# Minibinder substitutions against a bacterial Cache domain-containing protein

The target was a bacterial Cache domain-containing protein, possibly a single domain of it. Its site combined a helix end and adjoining loop with a stretch of loops and strands rich in acidic side chains.

Target sequence: MKKSIACGLFCASLLLPLTGSANEYSGAITKLADTDIKSWISSPEIINAVKAQNQKNSGLTAADINKMDKEWTSEVTQKEKPLIDKVLNNPLSAFLRKKLDDSNGVYTEIFVMDDKGLNVGQSNITSDYWQGDEAKWQQTYAKGPGSINISEVDEDESTQTYQSQLSLPIVDPDTGKAIGAITIGINVNAL

Starting minibinder, 84 residues: QQPGVVFAMTPEERAAFEVEFERRLAEMMEEARATWIARTGRGMTAQEERDTYKELRRIAYQQMKDPERVRLEKNPEYRAWTQQ

Predicted complex (target, then binder):
Amino acid sequence: MKKSIACGLFCASLLLPLTGSANEYSGAITKLADTDIKSWISSPEIINAVKAQNQKNSGLTAADINKMDKEWTSEVTQKEKPLIDKVLNNPLSAFLRKKLDDSNGVYTEIFVMDDKGLNVGQSNITSDYWQGDEAKWQQTYAKGPGSINISEVDEDESTQTYQSQLSLPIVDPDTGKAIGAITIGINVNAL
Amino acid sequence: QQPGVVFAMTPEERAAFEVEFERRLAEMMEEARATWIARTGRGMTAQEERDTYKELRRIAYQQMKDPERVRLEKNPEYRAWTQQ
């Protein structure tokens, strides 16, 4: 297993929560994770998809991953998006879109990553296919069970909403080991 | 597992971010329009323009946020905050 240099960078959002109380939203987000999100992130739809992709991708090199990630980013502006559509149209992505829709505006996006930091399924197009250089994956999958990562709050100018990304390890209930990671965008205005 | 201190942009940094964001988004939209013509022989409809703009706006923001996070990681004040 290659160790990636951890990127500990948080985006300095366009909005600083004045008074510096970062844990006000972090507490509510952690509670949401404990009461709601953890109940469904071990669903067979997620666990089985992550295991299947971990097995399929077990031989990928760093060069392979870089090529796939560049292919993904080149597709973002293309009318035909074969790599992006393969992921968006898979059964896990349909499951995640249903979770997003059922959240009544609390979740803004959901995506699931494998043990190499590659997307397995997602509710929306992401800017990258590979997340392995990001805190959302490094602070959860790489740290193992019990870990959590909560990003800075970002303002979406077009909707005037404030969002934070919650990330958790995906833990195989049979082995107790982290097999991947999940990231969920949280609309903090809806909390 | 709460984040530590959030580092905010100055007004000048925010203004520079907005300029680069609009430039990047315009470039991505122009590329999208060109690939539409290449694939279909026609330009985008008004609905296709709106849908593409919404998607590319979100993606452009995420792309710029990632480089901004790397630049802040090199800031000594920010690095001191992130060390335990």
């Amino acid at each position: 297993m290659k160790k990636s240099i951890a990127c500990g960078l948080f985006c300095a959002s366009l909005l600083l929560p004045l008074t510096g109380s970062a844990n006000e939203y972090s507490g509510a987000i952690t509670k949401l994770a404990d009461t709601d999100i953890k109940s469904w992130i071990s669903s067979p739809e997620i666990i089985n998809a992550v295991k299947a992709q971990n097995q399929k991708n077990s031989g990928l090199t760093a060069a392979d991953i870089n090529k796939m990630d560049k292919e993904w980013t080149s597709e973002v502006t293309q009318k035909e998006k074969p790599l992006i559509d393969k992921v968006l149209n898979n059964p896990l992505s349909a499951f995640l879109r249903k979770k997003l829709d059922d959240s009544n505006g609390v979740y803004t996006e959901i995506f699931v990553m494998d043990d190499k930091g590659l997307n397995v399924g997602q509710s929306n197009i992401t800017s990258d296919y590979w997340q392995g250089d990001e805190a959302k994956w490094q602070q959860t999958y790489a740290k193992g069970p019990g870990s959590i990562n909560i990003s800075e709050v970002d303002e979406d100018e077009s909707t005037q909403t404030y969002q934070s990304q919650l990330s958790l390890p995906i833990v195989d209930p049979d082995t107790g080991k982290a097999i991947g990671a999940i990231t969920i965008g949280i609309n903090v205005n809806a909390l | 597992q709460q984040p530590g201190v959030v580092f905010a942009m100055t007004p000048e940094e925010r203004a520079a971010f907005e300029v680069e964001f609009e430039r990047r988004l315009a470039e991505m939209m122009e590329e999208a329009r060109a690939t539409w013509i290449a694939r279909t022989g026609r330009g985008m409809t008004a609905q296709e323009e709106r849908d593409t703009y919404k998607e590319l706006r979100r993606i452009a923001y995420q792309q710029m946020k990632d480089p901004e996070r790397v630049r802040l990681e090199k800031n000594p004040e920010y690095r001191a905050w992130t060390q335990q």

At the start, binder helix 2 lay along target T77 to E80, while helix 3 reached target V76, I125, S127, D154 and D156. Each mutant was made from and compared with the baseline, the best design up to that point. All structures and binding effects here were inferred by computation, not observed.

1. With W36Y+T40Q+K65W, predicted affinity worsened. Binder W36 and T40 had rested against target K79, and binder K65 had formed a salt bridge with target D154, which tryptophan cannot do. The mutant could not be placed reliably, so its contacts were unknown.

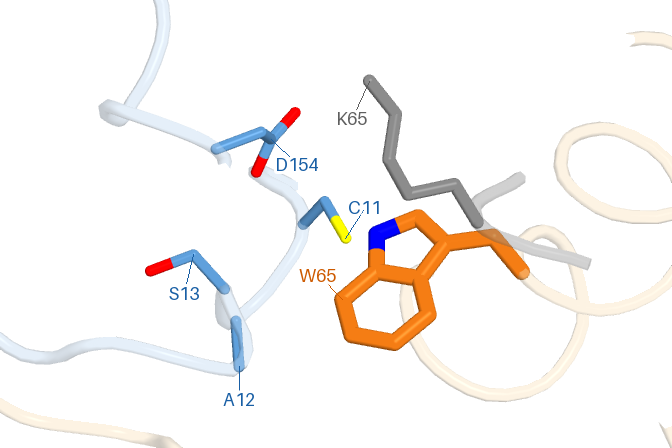
K65W on the baseline pose near target S13 and D154, with the old side chain gray, the new one orange and target residues blue. Only one of the repeated predictions is pictured each time, with dashes for its possible hydrogen bonds; only those that persist from model to model count as bonds in the text.

2. Q63H+R69V+E73N made the binder less sticky in the prediction. On helix 3, Q63 had only grazed target S127, and R69 and E73 had no steady partners. No dependable pose emerged, and the old contacts did not explain the loss.

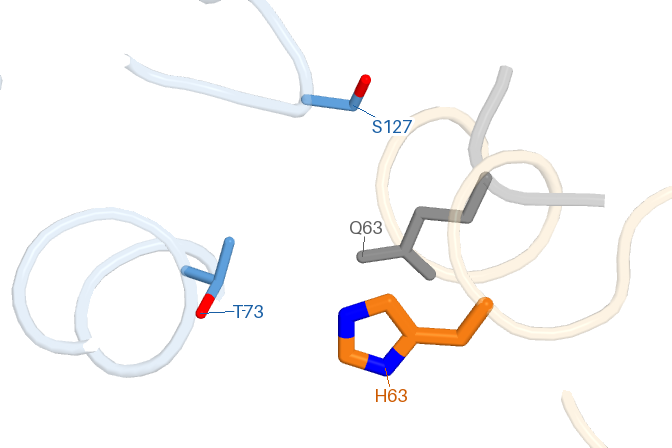
Q63H on the baseline pose, beside target T73 and S127.

3. V6K+D66K+L72W was predicted to be a far better binder and became the baseline. On helix 3, D66 had faced the like charges of target D128 and E134. In a different pose, K66 formed salt bridges with target D128, D133 and E134. Binder position 6 lost its contact with target E152, and position 72 had no steady partner before or after. Turning repulsion into attraction was the likeliest cause, though D66K was not tested alone.

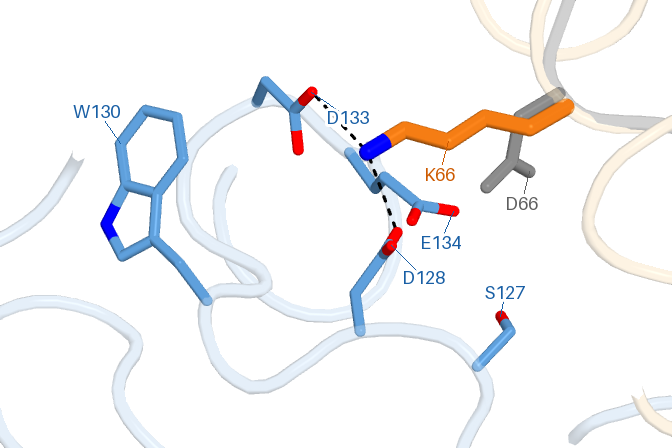
D66K with target D128, W130, D133 and E134.

4. E18H+L56V lowered the modelled affinity. Binder H18 removed a like charge near target E157, but helix 3 traded the packing of L56 against target T77 for a faint touch of the shorter valine on target V76. In the shifted pose, binder E31 also lost a hydrogen bond to target Q78. These losses may have outweighed the charge relief and new contacts elsewhere.

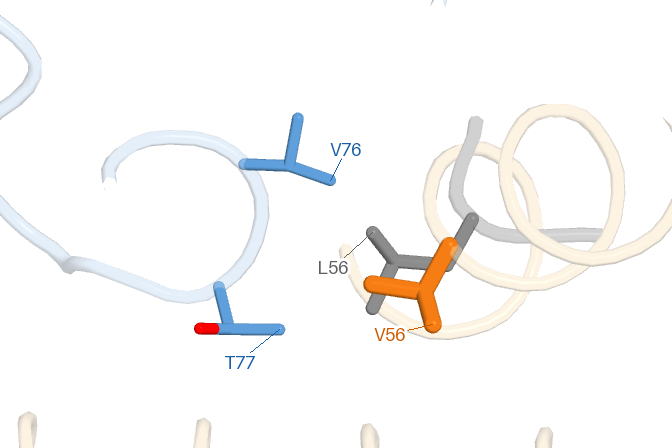
L56V with target V76 and T77.

5. E55D+K66T left the binder far less sticky by computation, with no reliable pose. On helix 3, E55 had leaned on target I125, and K66 had paired with target D128, D133 and E134. Short, neutral threonine cannot make those salt bridges, a plausible cause, although E55D may have contributed.

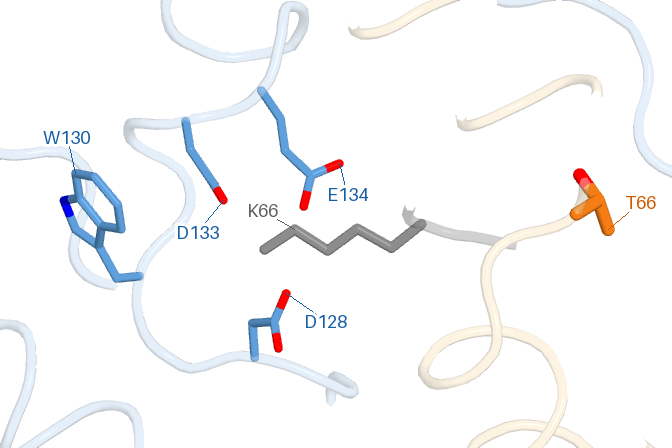
K66T on the baseline pose, near target D128, D133 and E134.

6. Q63H+E77I+Y78I was expected to bind far worse. Binder position 63 stayed marginal, while on helix 4, I77 met target W137 and I78 met target A62 and W130. The pose shifted, and binder K66 lost its bridge to target D133 as binder R69 gained bridges to that residue and other acids. The new hydrophobic contacts may have favored a poorer arrangement.

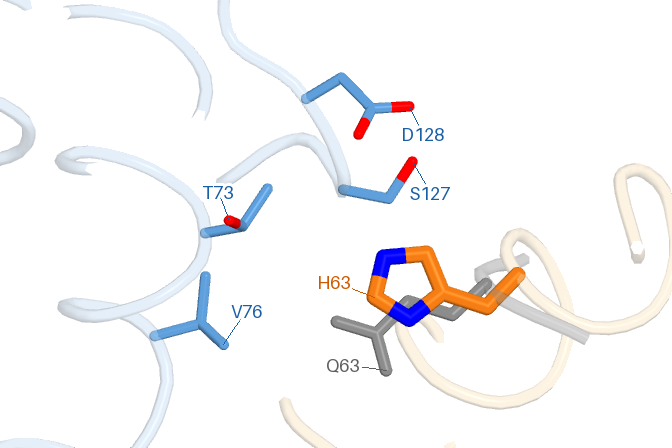
Q63H with target T73, V76, S127 and D128.

7. With P3M+Q83S, computed affinity fell. Neither proline nor methionine at binder position 3 held the target steadily. On helix 4, the shorter S83 lost the hydrogen bond from Q83 to target N149, which may have cost more than a new contact between binder Y61 and target D156 returned.

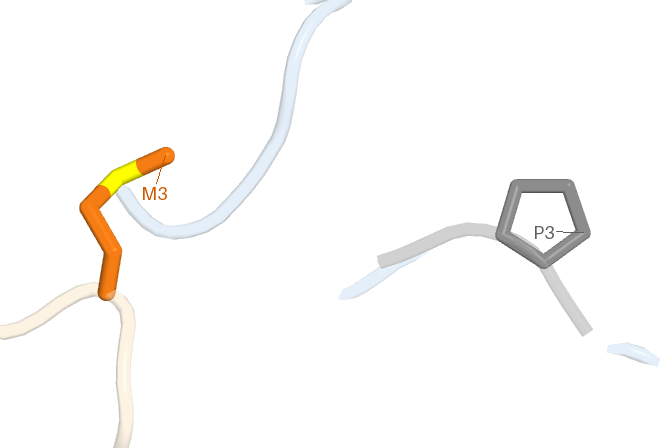
P3M, with the old binder overlaid on the new pose and no target residue nearby.

8. P3S+R79M rendered the modelled binder less sticky. Binder R79 had only brushed target Q139, and neither new residue made steady contact. The effect was perhaps indirect: as the pose shifted, binder R69 left target E134 for target D69 and D128, and binder E73 lost its hydrogen bond to the backbone of target A135.

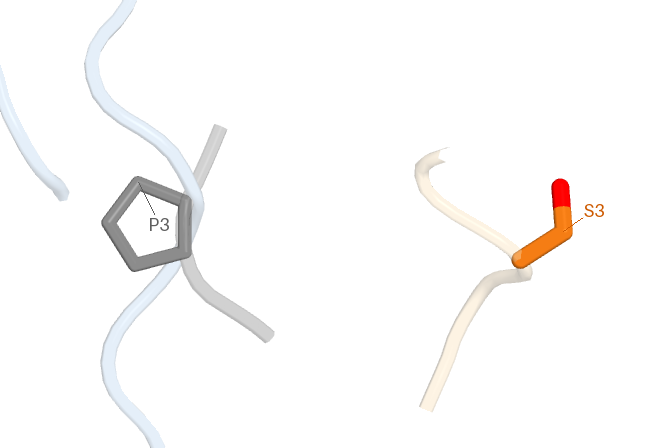
P3S, with the old binder overlaid on the new pose and no target residue nearby.

9. R39S+W81Y+T82L was predicted to be roughly neutral and was not kept. Binder S39 still touched target K79 and hydrogen-bonded to target E80. On helix 4, Y81 retained only target A22 from the tryptophan's broader footprint, and L82 lost the hydrogen bonds of T82 to target N149 and I150. Those contacts were either dispensable or compensated.

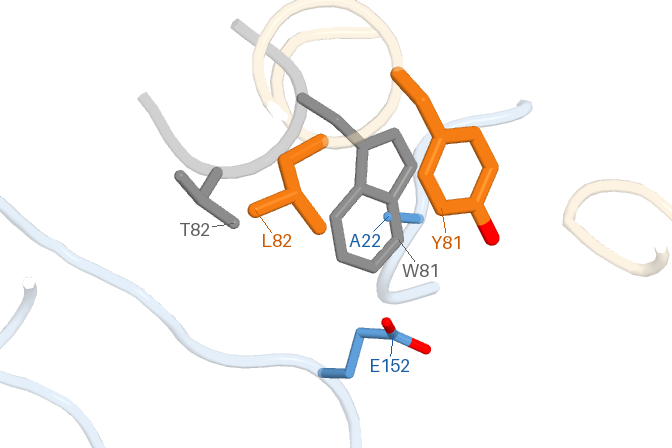
W81Y+T82L near target A22 and E152, with the old binder overlaid.

10. With W36K+R69Q, predicted affinity dropped sharply, and the pose became uncertain. On helix 2, W36 had lain against target K79, where a lysine could be repelled. On helix 3, glutamine removed the charge with which R69 had paired with target E134. Either change could have been responsible.

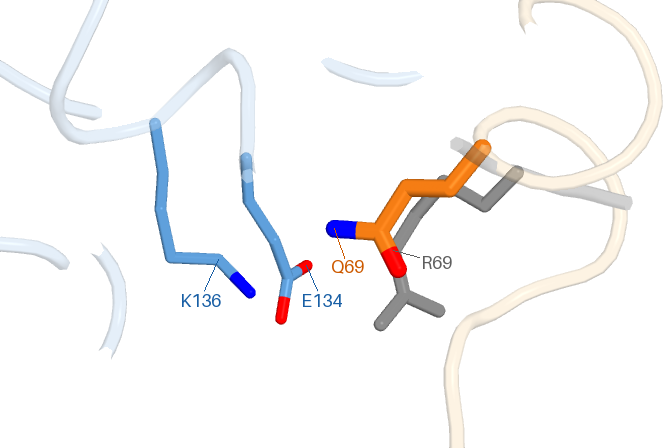
R69Q on the baseline pose, near target E134 and K136.

11. P3W+W81T left the binder about as sticky in the model, and the baseline stood. The small T81 only skimmed the target where binder W81 had covered target G20, A22, N23 and E152. New contacts in the shifted pose may have compensated, including binder W3 with target T19 and a salt bridge from binder R14 to target E157.

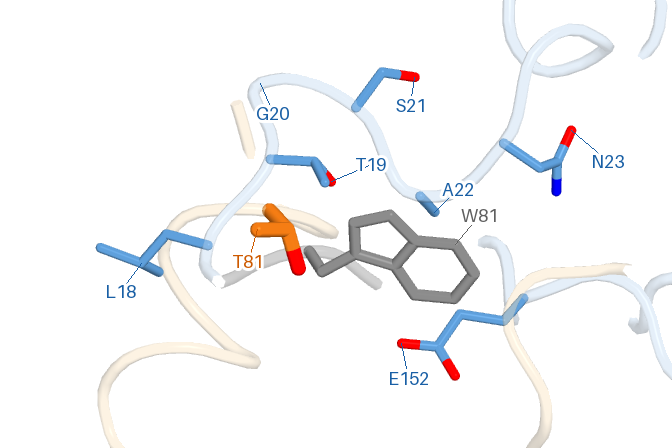
W81T with target G20, A22, N23 and E152.

12. R57Y+Q84M gave a worse predicted binder. On helix 3, R57 had made a salt bridge to target D156 and a hydrogen bond to target S158, whereas tyrosine merely lay against target E157 and S158. Because the binder's terminal Q84 had little contact to lose, the arginine seemed the more important loss.

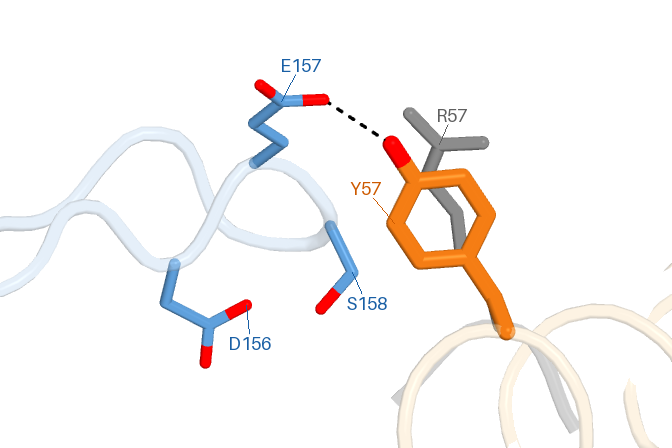
R57Y with target D156, E157 and S158.

13. W36Q+R39K+R69D greatly reduced computed affinity, and no trustworthy pose remained. Binder W36 and R39 had both contacted target K79, with R39 also reaching target E80. R69D put an acid where arginine had paired with target E134. Repulsion there and loss of the aromatic ring were both plausible causes.

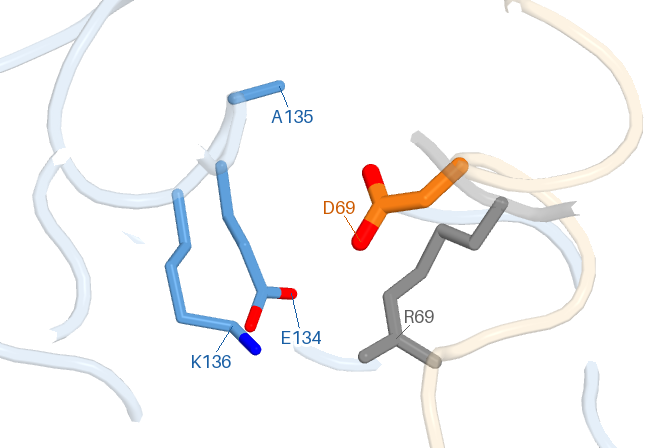
R69D on the baseline pose, near target E134, A135 and K136.

14. G4A+W36Y+Y61H made the binder neither clearly more nor less sticky in the prediction and was not carried forward. Binder A4 had no steady partner, and Y36 preserved the packing against target K79, suggesting that another aromatic ring could serve. Binder position 61 moved from target D154 and E155 to D156, while binder K65 picked up a salt bridge to target D154.

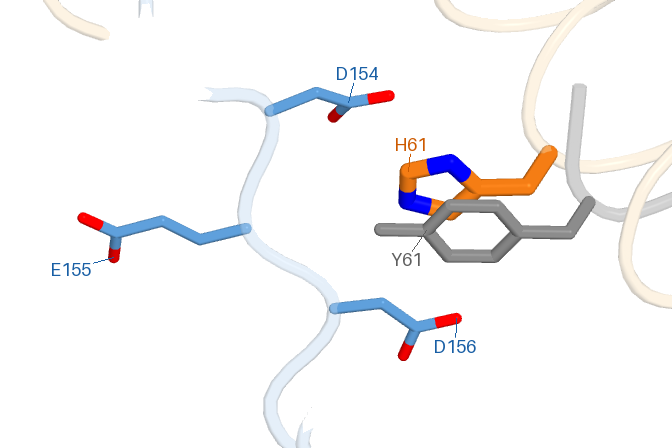
Y61H with target D154, E155 and D156.

15. Y78I+R79I was computed to be a poorer binder. On helix 4, Y78 and R79 had lightly touched target E152 and Q139, respectively. In a different pose, I79 had no steady partner and I78 settled against target A62 and W130, as in mutant 6. Isoleucine there may have drawn the helix toward a less useful patch.

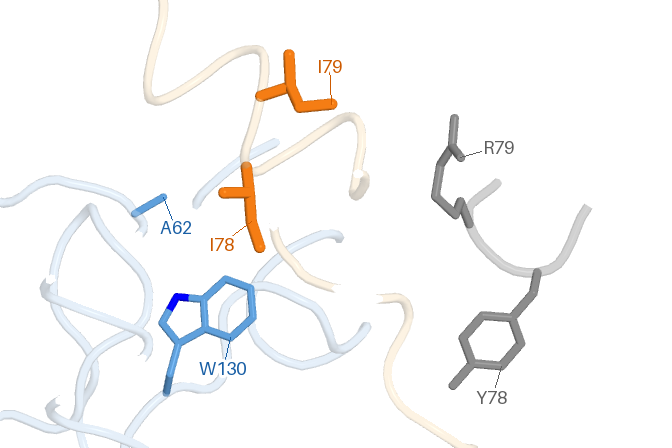
Y78I+R79I near target A62 and W130, with the old binder overlaid.

16. With T35S+T82M, predicted affinity improved, and this mutant became the baseline. On helix 2, S35 kept the hydrogen bond to the backbone of target K79 and exchanged the bond to the backbone of target T77 for one to target Q78. On helix 4, M82 gave up hydrogen bonds to target N149 and I150 and nestled against target A22, S151 and E152. Flexible methionine may have fitted that surface better, but neither substitution was tested alone.

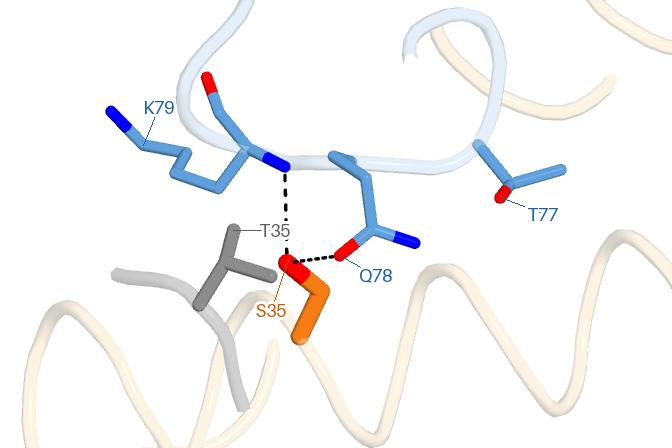
T35S with target T77, Q78 and K79.

17. M28I+E31L+R57V made the modelled binder far less sticky, and it could not be confidently placed. Binder M28 and E31 had both pressed against target T77, with E31 hydrogen-bonded to it, and binder R57 had bonded to target D156 and S158. Leucine and valine side chains cannot make such polar links, so both helices 2 and 3 probably lost anchors.

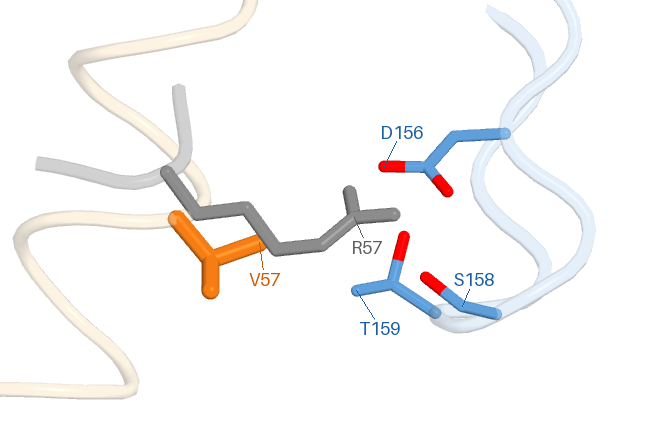
R57V on the baseline pose, near target D156, S158 and T159.

18. E31Y+K65R+W81F was predicted to be a much worse binder. Binder Y31 still touched target T77 but lacked the hydrogen bond, and binder F81 sat against target I65 and W137 instead of A22 and E152. Binder R65 gained a salt bridge to target D154, but in the shifted pose binder R57 lost its bonds to target D156 and S158. The new contacts apparently did not repay these losses.

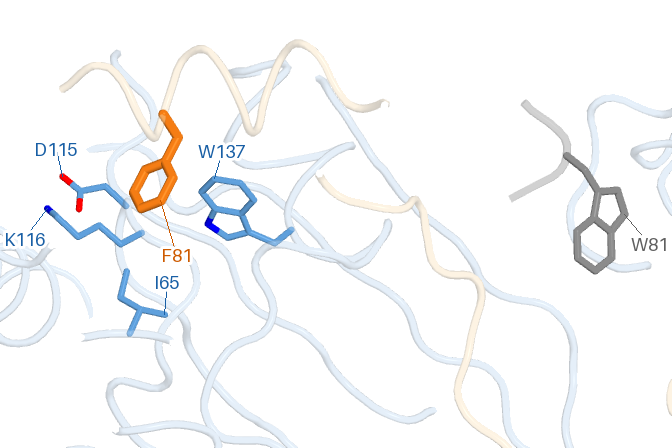
W81F near target I65 and W137, with the old binder overlaid.

The best design was mutant 16, which carried V6K+T35S+D66K+L72W+T82M and was predicted to bind far better than the start, with a confidently modelled interface.

Final sequence: QQPGVKFAMTPEERAAFEVEFERRLAEMMEEARASWIARTGRGMTAQEERDTYKELRRIAYQQMKKPERVRWEKNPEYRAWMQQ

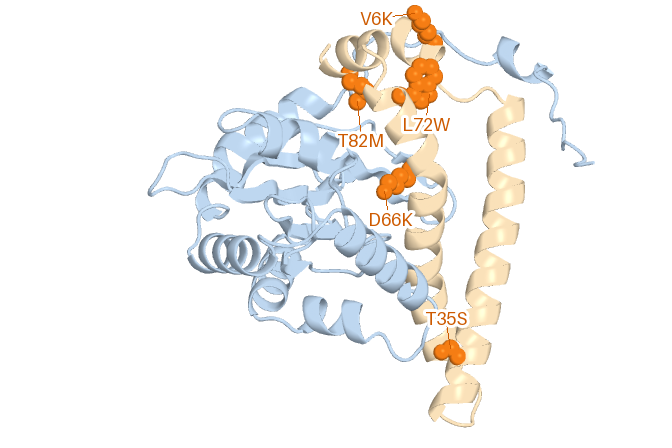
The final complex, with the target pale blue, the binder pale orange and side chains that differ from the start as orange spheres.

The predictions chiefly favored long, positively charged side chains on binder helix 3: K66 facing target D128, D133 and E134, R57 reaching target D156 and S158, and R69 beside target E134. Hydrophobic L56 and I59 on the same helix covered target V76, T77 and I125. Helix 2 did best with hydrogen-bonding E31 and S35 along target T77 to K79, and an aromatic residue at position 36 against target K79. Helix 4 was more tolerant at positions 81 and 82, with W81 and M82 against target A22 and E152 in the best design.

Since substitutions always came in groups, these preferences remained inferences. The predictions disfavored acidic or neutral residues at binder positions 66 and 69, uncharged ones at 57, lysine or glutamine at 36, a shorter side chain at 56, isoleucine at 78, and loss of the hydrogen bond from position 31 to target T77.